A tyrosine on a helix stands out among the aliphatic, polar and charged residues of this site on a bacterial Lon protease-like protein. The binder is a nanobody, with binding loops CDR1, CDR2 and CDR3. All structures and binding outcomes here are computed, not measured.

Target sequence: MHPSTGALLRYFEHDHLPAKLETVSVKFYQLANSLAVMLPNGPETTVALRKLLEAKDAAVRSALDLDESGAK

Starting nanobody: EVQLLESGGGEVQPGGSLRLSCAASGFTFSYYPMSWYRQAPGKQREWVSTISFDGTTYYAESVKGRFTISRDNAKNTLYLQMSSLRAEDTAVYYCAKVRFVNGIDDESSVGYWGQGTLVTVKP

Here is the predicted structure of the unmutated complex.
Amino acid sequence: MHPSTGALLRYFEHDHLPAKLETVSVKFYQLANSLAVMLPNGPETTVALRKLLEAKDAAVRSALDLDESGAK
Amino acid sequence: EVQLLESGGGEVQPGGSLRLSCAASGFTFSYYPMSWYRQAPGKQREWVSTISFDGTTYYAESVKGRFTISRDNAKNTLYLQMSSLRAEDTAVYYCAKVRFVNGIDDESSVGYWGQGTLVTVKP
């Protein structure tokens, strides 16, 4: 495993999150791990995982707003 | 706390079959890839098989065609069906929860290990 790829994968860990946020974050964890199996090591795979991490962070932040905007 | 409890090991004649089970608790089983590893006496632990959260399976060349990994997410249980067993399959077999895939056969991917169950294939 390329060192930069391995370093990125740890940021997809989700088992310390509240259950609602975990259900959102886990989707990104699962995709990241699938891509790491499917794709060769290299700079484009690292870019893909970094962009996926950015998407995960935004999605998790959006899930916080669900409690304030959409939940009763 | 993560707990992995293997069972189903025992003694078997060459050519025989065994089914190993691993009961998982303390985490959401369906979220994670799960693996089997084995360690023969005096040898390094080696990867046997992995099943991903979506059911995709991977096998070491030495067991391909003879072993079948499966999972039952409703029962939080991982299985290894072993057939056509050989003397070289004698080992302690370990259930493993994958933390993140660092390589399909790389044990640095493992977050938690079970205690192991012994499989002995008699000469």

That tyrosine is the target's Tyr29. Numbering runs sequentially along each chain and follows no antibody scheme. Every mutation is made in the binder, and each variant is compared with the template, the best design so far.

Binder Tyr31, in CDR1, rests against target Glu22 and Val26 and makes a backbone hydrogen bond to Gln30. Is p.Tyr31Trp likely to gain or lose affinity?

Likely neither, so the template stays. Tryptophan keeps these contacts and also reaches target His14 and Thr23. The larger ring fits, but the extra surface it covers seems to add little.

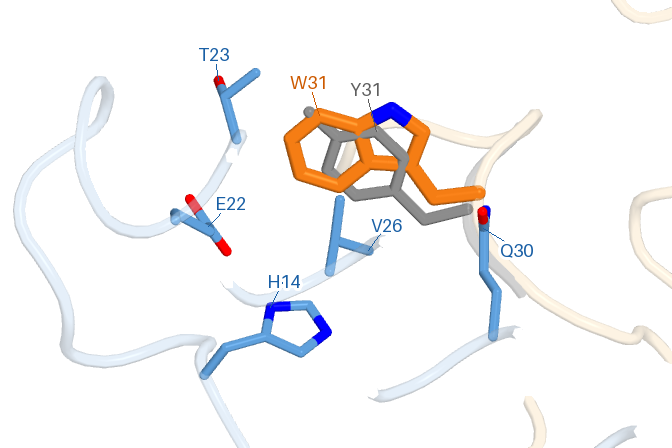
The p.Tyr31Trp mutation, with the old side chain gray, the new one orange, and target His14, Glu22, Thr23, Val26 and Gln30 blue. In every panel, a dashed line is a polar contact in that particular model; the text follows the consensus of the predictions, so the two can differ.

In CDR3, Arg99 makes a backbone hydrogen bond to target Tyr29, and Phe100 lies against target Leu9. If we make p.Arg99Ala and p.Phe100Val, do we lose affinity?

No, predicted affinity is kept, and the template is unchanged. Alanine preserves the backbone bond, while valine touches target Leu9 and Arg10. Neither large side chain appears essential in this setting.

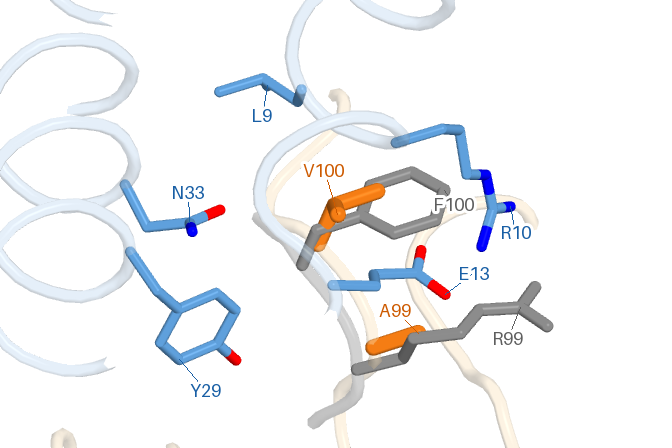
Mutations p.Arg99Ala and p.Phe100Val beside target Leu9, Arg10 and Tyr29.

Would you expect p.Tyr31Leu with p.Arg99Leu to help engagement, given that they replace the ring on target Glu22 and Val26 and the residue bonded to target Tyr29?

No, they should hinder it, and the template stands. The binder cannot be placed reliably, so there are no contacts to interpret. Since position 99 tolerates alanine, the missing ring is the likelier cause, though it is not tested alone.

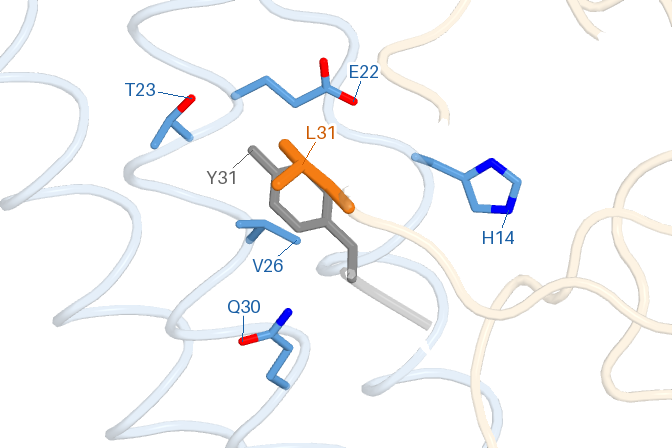
The p.Tyr31Leu mutation near target Glu22, Val26 and Gln30.

Within CDR3, Phe100 touches target Leu9 and Gly103 has no lasting contact. Is a variant combining p.Phe100Asn and p.Gly103Pro likely to gain or lose affinity?

It is likely to gain, and it becomes the template. Asn100 stays on target Leu9 and hydrogen bonds to Glu13 and Asn33, which suits an amide able to both donate and accept. Binder Tyr32 adds hydrogen bonds to target His14 and Glu22, and binder Phe53 reaches target Asn33. Pro103 makes no steady contact but may stiffen the loop, so either mutation could be responsible.

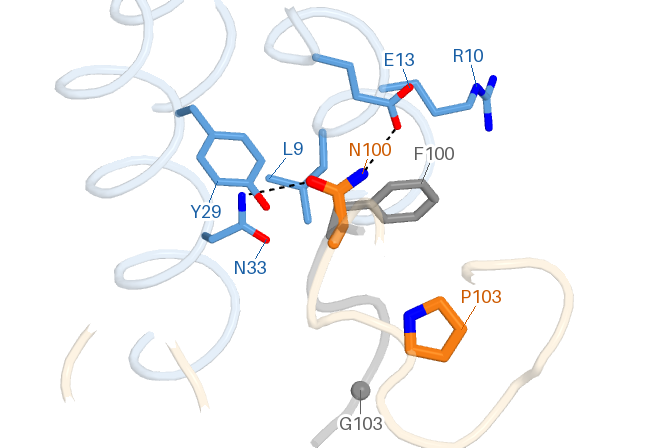
Mutations p.Phe100Asn and p.Gly103Pro with target Leu9, Glu13 and Asn33.

Binder Asn100 now bonds to target Glu13 and Asn33, while Asn102 in the same loop only grazes target Leu9 and Ala36. If we make p.Asn100Phe and p.Asn102Ser, do we lose affinity?

No, affinity is predicted to hold, and the template is retained. Phe100 lies against target Leu9, Tyr29 and Asn33, Ser102 meets target Val37, and Pro103 reaches target Met1, although binder Pro33 leaves target Tyr29. New packing may offset the lost hydrogen bonds.

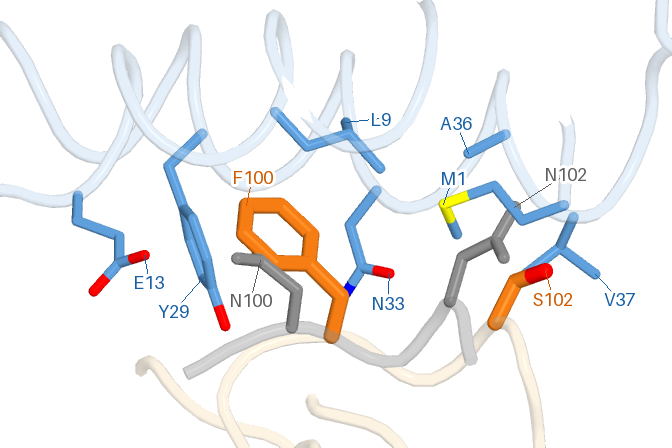
Mutations p.Asn100Phe and p.Asn102Ser among target Leu9, Tyr29, Asn33 and Val37.

Phe53 in CDR2 covers target Gln30 and Asn33, and binder Asn100 bonds to target Glu13 and Asn33. Would you expect p.Phe53Met with p.Asn100Thr to help engagement?

No, engagement should suffer, and neither is kept. Met53 touches target Tyr29 and Gln30, while Thr100 meets target Glu13 without hydrogen bonding. In CDR1, Tyr31 loses its backbone bond and Tyr32 trades target Tyr29 for Asp15. Lost polar contacts plausibly contribute, but the blame cannot be divided.

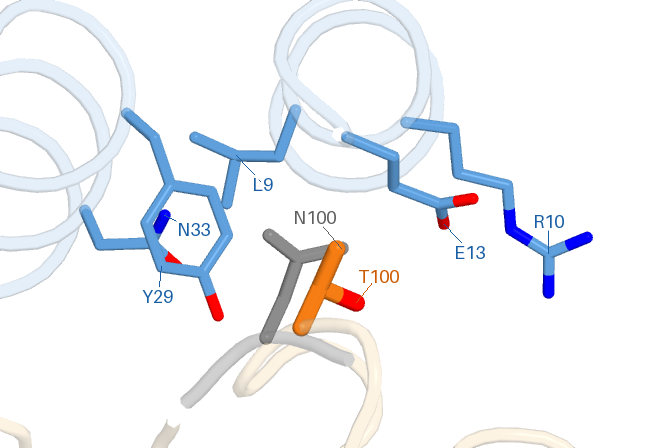
The p.Asn100Thr mutation beside target Leu9, Glu13 and Asn33.

Is p.Phe53Arg, which replaces the ring on target Gln30 and Asn33 with a positively charged side chain, likely to gain or lose affinity?

It is likely to lose a great deal, and the template stays. No dependable bound arrangement emerges. One possibility is that this uncharged stretch of helix suits a ring and cannot repay the cost of stripping water from arginine.

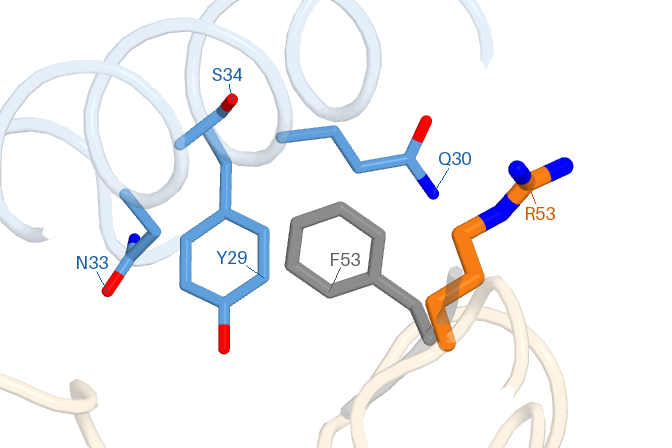
The p.Phe53Arg mutation with target Tyr29, Gln30, Asn33 and Ser34.

Binder Asn102 only brushes target Leu9 and Ala36. If we make p.Asn102Met, do we lose affinity?

No, we are predicted to gain it, and this variant becomes the template. Met102 settles against target Val37. A flexible, nonpolar side chain probably suits these hydrophobic surroundings better than a short amide does.

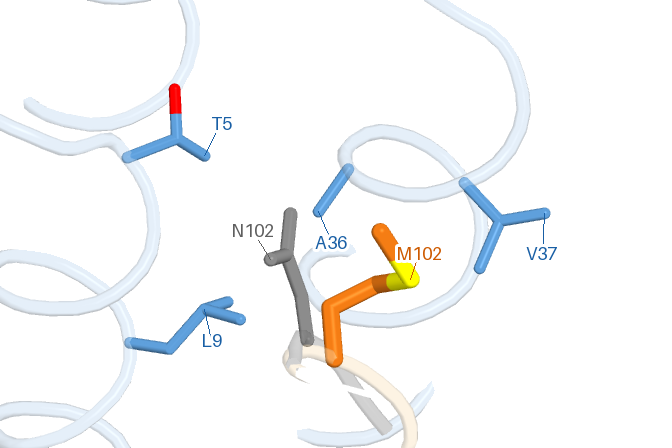
The p.Asn102Met mutation among target Thr5, Leu9, Ala36 and Val37.

Ser30 in CDR1 makes glancing contact with target Gln30, as does Val98 in CDR3 with target Tyr29. Would you expect p.Ser30Asp with p.Val98Tyr to help engagement?

No, they should hinder it severely, and both are dropped. The modelled complex is too uncertain to show why. Tyrosine might crowd the base of CDR3, or the added negative charge might be poorly accommodated.

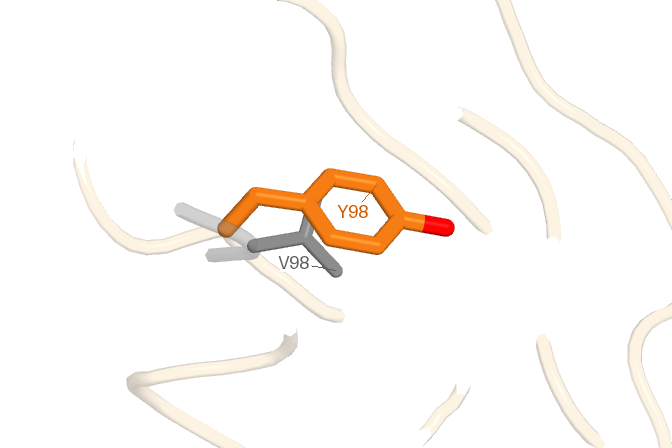
The p.Val98Tyr mutation, with no target residue near enough to be drawn.

Pro33 in CDR1 rests on target Tyr29, and binder Phe53 on target Gln30 and Asn33. Is the variant with p.Pro33Phe and p.Phe53Tyr likely to gain or lose affinity?

It is likely to gain, and both mutations enter the template. Phe33 covers target Asn33 and Val37, while Tyr53 stays on target Gln30 and hydrogen bonds to Ser34. Binder Tyr58 now meets target Val37, and binder Arg99 forms a salt bridge with target Glu13, albeit near the like charge of Arg10. In exchange, binder Tyr32 loses its hydrogen bonds and Met102 leaves target Val37. Broader nonpolar packing and the added hydroxyl may both contribute.

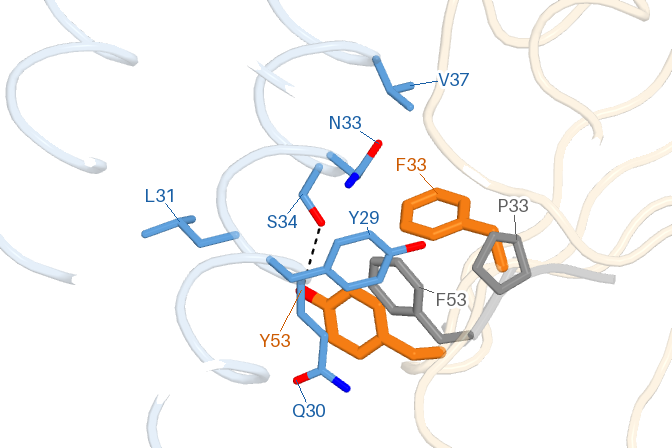
Mutations p.Pro33Phe and p.Phe53Tyr along target Tyr29, Gln30, Asn33, Ser34 and Val37.

Binder Tyr31 spans target Glu22 and Val26, and Tyr58 in CDR2 touches target Val37. If we make p.Tyr31Asn and p.Tyr58Phe, do we lose affinity?

Yes, predicted affinity falls, so the template keeps both tyrosines. Phe58 still touches target Val37. Asn31 holds target Val26 and adds a hydrogen bond to Gln30, but no longer reaches Glu22. This points toward position 31 without clearing position 58.

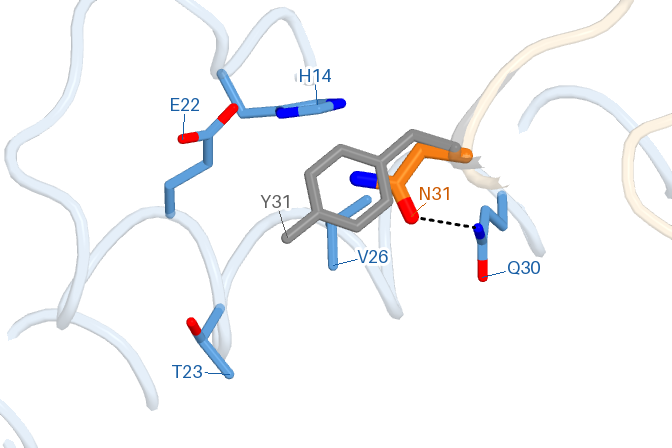
The p.Tyr31Asn mutation beside target Glu22, Val26 and Gln30.

Ile104 in CDR3 also leans on target Val37. Would you expect p.Ile104Leu to help engagement when paired with p.Tyr31Lys, which replaces the ring on target Glu22 and Val26?

No, the pair should hinder it and is set aside. Leu104 preserves the contact with target Val37. Lys31 keeps target Val26 and the backbone bond, yet neither packs against Glu22 nor forms a salt bridge with it. An opposite charge nearby seems a poor substitute for the ring.

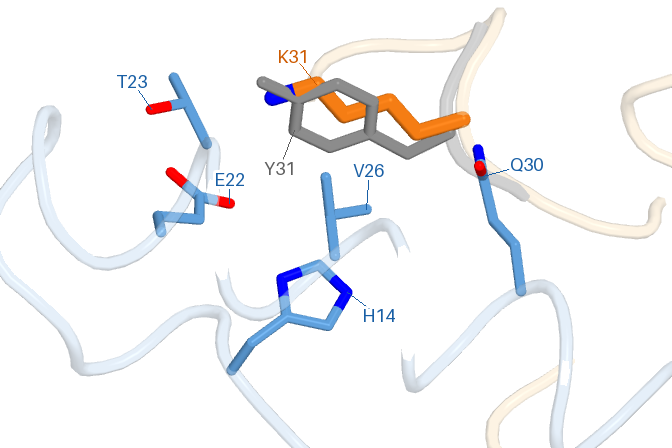
The p.Tyr31Lys mutation near target Glu22, Val26 and Gln30.

Binder Phe33 covers target Asn33 and Val37, and binder Asn100 bonds to target Glu13 and Asn33. Is restoring the starting residues, with p.Phe33Pro and p.Asn100Phe, likely to gain or lose affinity?

It is likely to lose, and the template stands. The binder shifts, with Pro33 on target Tyr29 and Phe100 on target Met1, Leu9 and Arg10. Binder Tyr58 and Ile104 leave target Val37, while Met102 moves there from target Gly6. New contacts by binder Tyr32 and Tyr53 apparently cannot make up for the lost packing and Asn100 bonds.

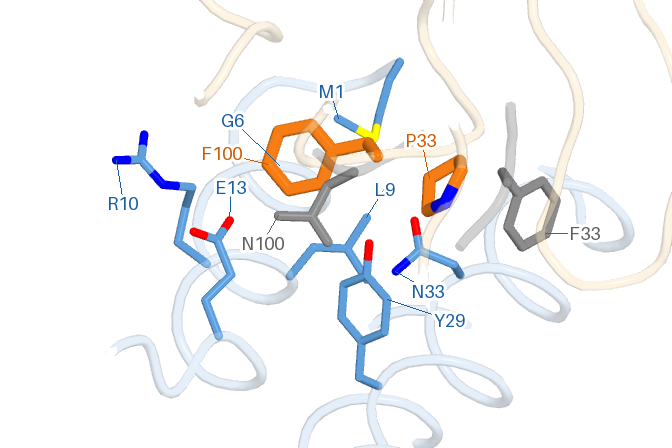
Mutations p.Phe33Pro and p.Asn100Phe with target Met1, Leu9, Arg10, Tyr29 and Asn33.

In the template, Met102 lies against target Gly6. If we make p.Met102Phe, do we lose affinity?

Yes, affinity is expected to fall, and methionine stays. Phe102 touches target Thr5 as well as Gly6, but binder Phe33 loses target Val37. The rigid ring may adapt less readily than methionine and so disturb packing elsewhere.

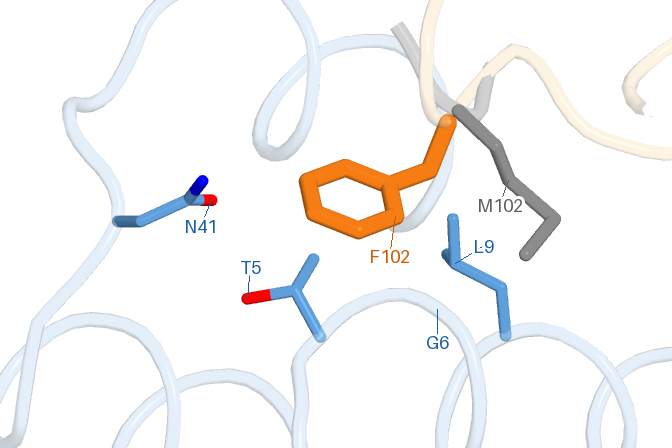
The p.Met102Phe mutation beside target Thr5, Gly6 and Leu9.

Tyr32 in CDR1 sits against target His14 and Tyr29, while binder Asn100 touches target Leu9 and bonds to Glu13 and Asn33. Would you expect p.Tyr32Ser with p.Asn100His to help engagement?

No, they should hinder it greatly, and the template is unchanged. Ser32 has no persistent contact, and His100 keeps only target Leu9. Binder Phe33 loses target Val37, and Tyr53 loses its bond to target Ser34. These widespread losses seem to outweigh the new contacts, which include a salt bridge from binder Lys97 to target Asp15.

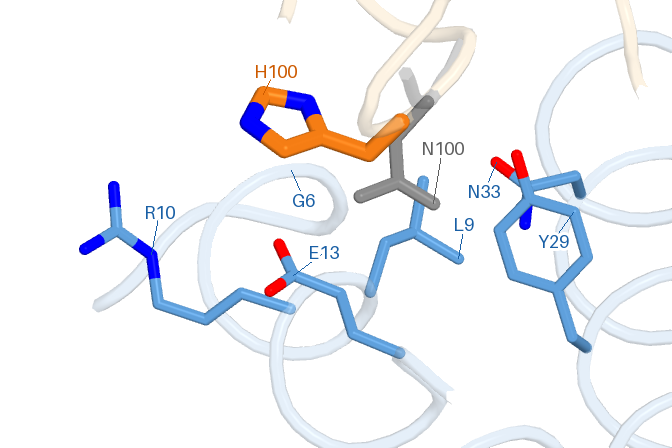
The p.Asn100His mutation with target Leu9, Glu13 and Asn33.

Is the variant with p.Tyr31Gly and p.Asn100Tyr, replacing the ring on target Glu22 and Val26 and the amide bonded to target Glu13 and Asn33, likely to gain or lose affinity?

It is likely to lose heavily and is not carried forward. Without a trustworthy placement, the cause is uncertain. Glycine removes a side chain and may loosen CDR1, while tyrosine may not reproduce the amide's bonds.

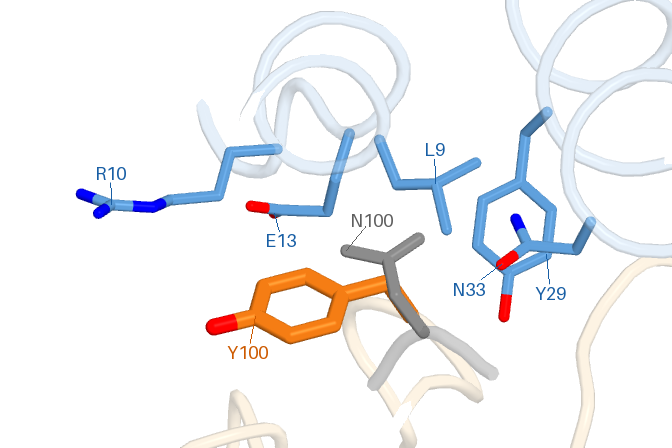
The p.Asn100Tyr mutation near target Leu9, Glu13 and Asn33.

If we make p.Tyr31His alone, exchanging the ring on target Glu22 and Val26 for another aromatic ring, do we lose affinity?

Yes, computed affinity falls, and the template keeps tyrosine. His31 retains target Val26 and the backbone bond to Gln30 but misses Glu22. Since tryptophan keeps that contact and is tolerated, the reach of the ring probably matters.

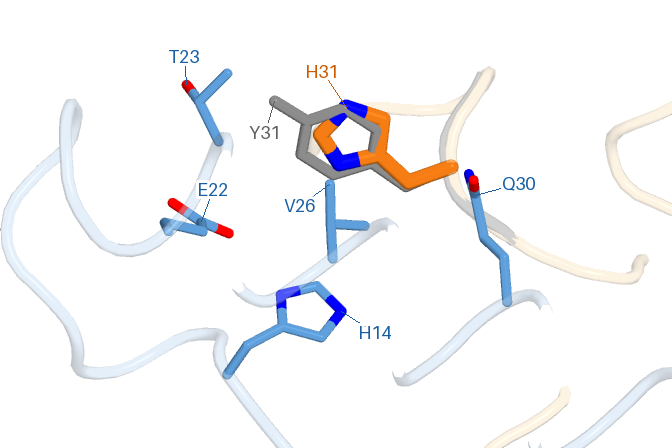
The p.Tyr31His mutation beside target Glu22, Val26 and Gln30.

The best design overall carries p.Pro33Phe, p.Phe53Tyr, p.Phe100Asn, p.Asn102Met and p.Gly103Pro. It is predicted to bind far better than the starting nanobody, with moderate confidence in the modelled interface.

Its sequence: EVQLLESGGGEVQPGGSLRLSCAASGFTFSYYFMSWYRQAPGKQREWVSTISYDGTTYYAESVKGRFTISRDNAKNTLYLQMSSLRAEDTAVYYCAKVRNVMPIDDESSVGYWGQGTLVTVKP

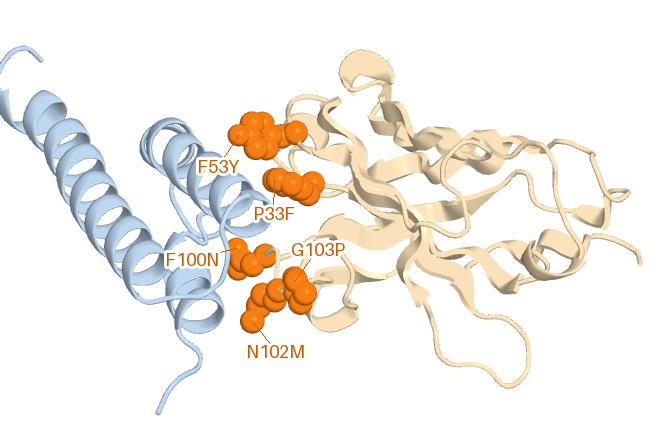
The whole final complex, with the target pale blue, the binder pale orange, and side chains that differ from the start as orange spheres.

Against this target, the predictions favor aromatic side chains along the helical surface from Glu22 to Val37. Binder position 31 prefers a large ring, tyrosine or tryptophan, that reaches both target Glu22 and Val26, while binder Tyr32 covers target His14 and Tyr29. Binder Phe33 and Tyr53 are favored as a pair, the first joining Tyr58, Val101 and Ile104 around target Val37 and the second hydrogen bonding to target Ser34.

In CDR3, positions 99 and 101 supply backbone bonds to target Tyr29 and Asn33. The predictions favor flexible, nonpolar methionine at 102, and asparagine at 100 bonded to target Glu13 and Asn33 together with proline at 103, although that pair's separate contributions are unresolved. They argue against smaller or nonaromatic residues at 31, arginine at 53 and phenylalanine at 102. On the weaker evidence of paired mutations, they also discourage serine at 32, aspartate at 30 with tyrosine at 98, and threonine, histidine or tyrosine at 100.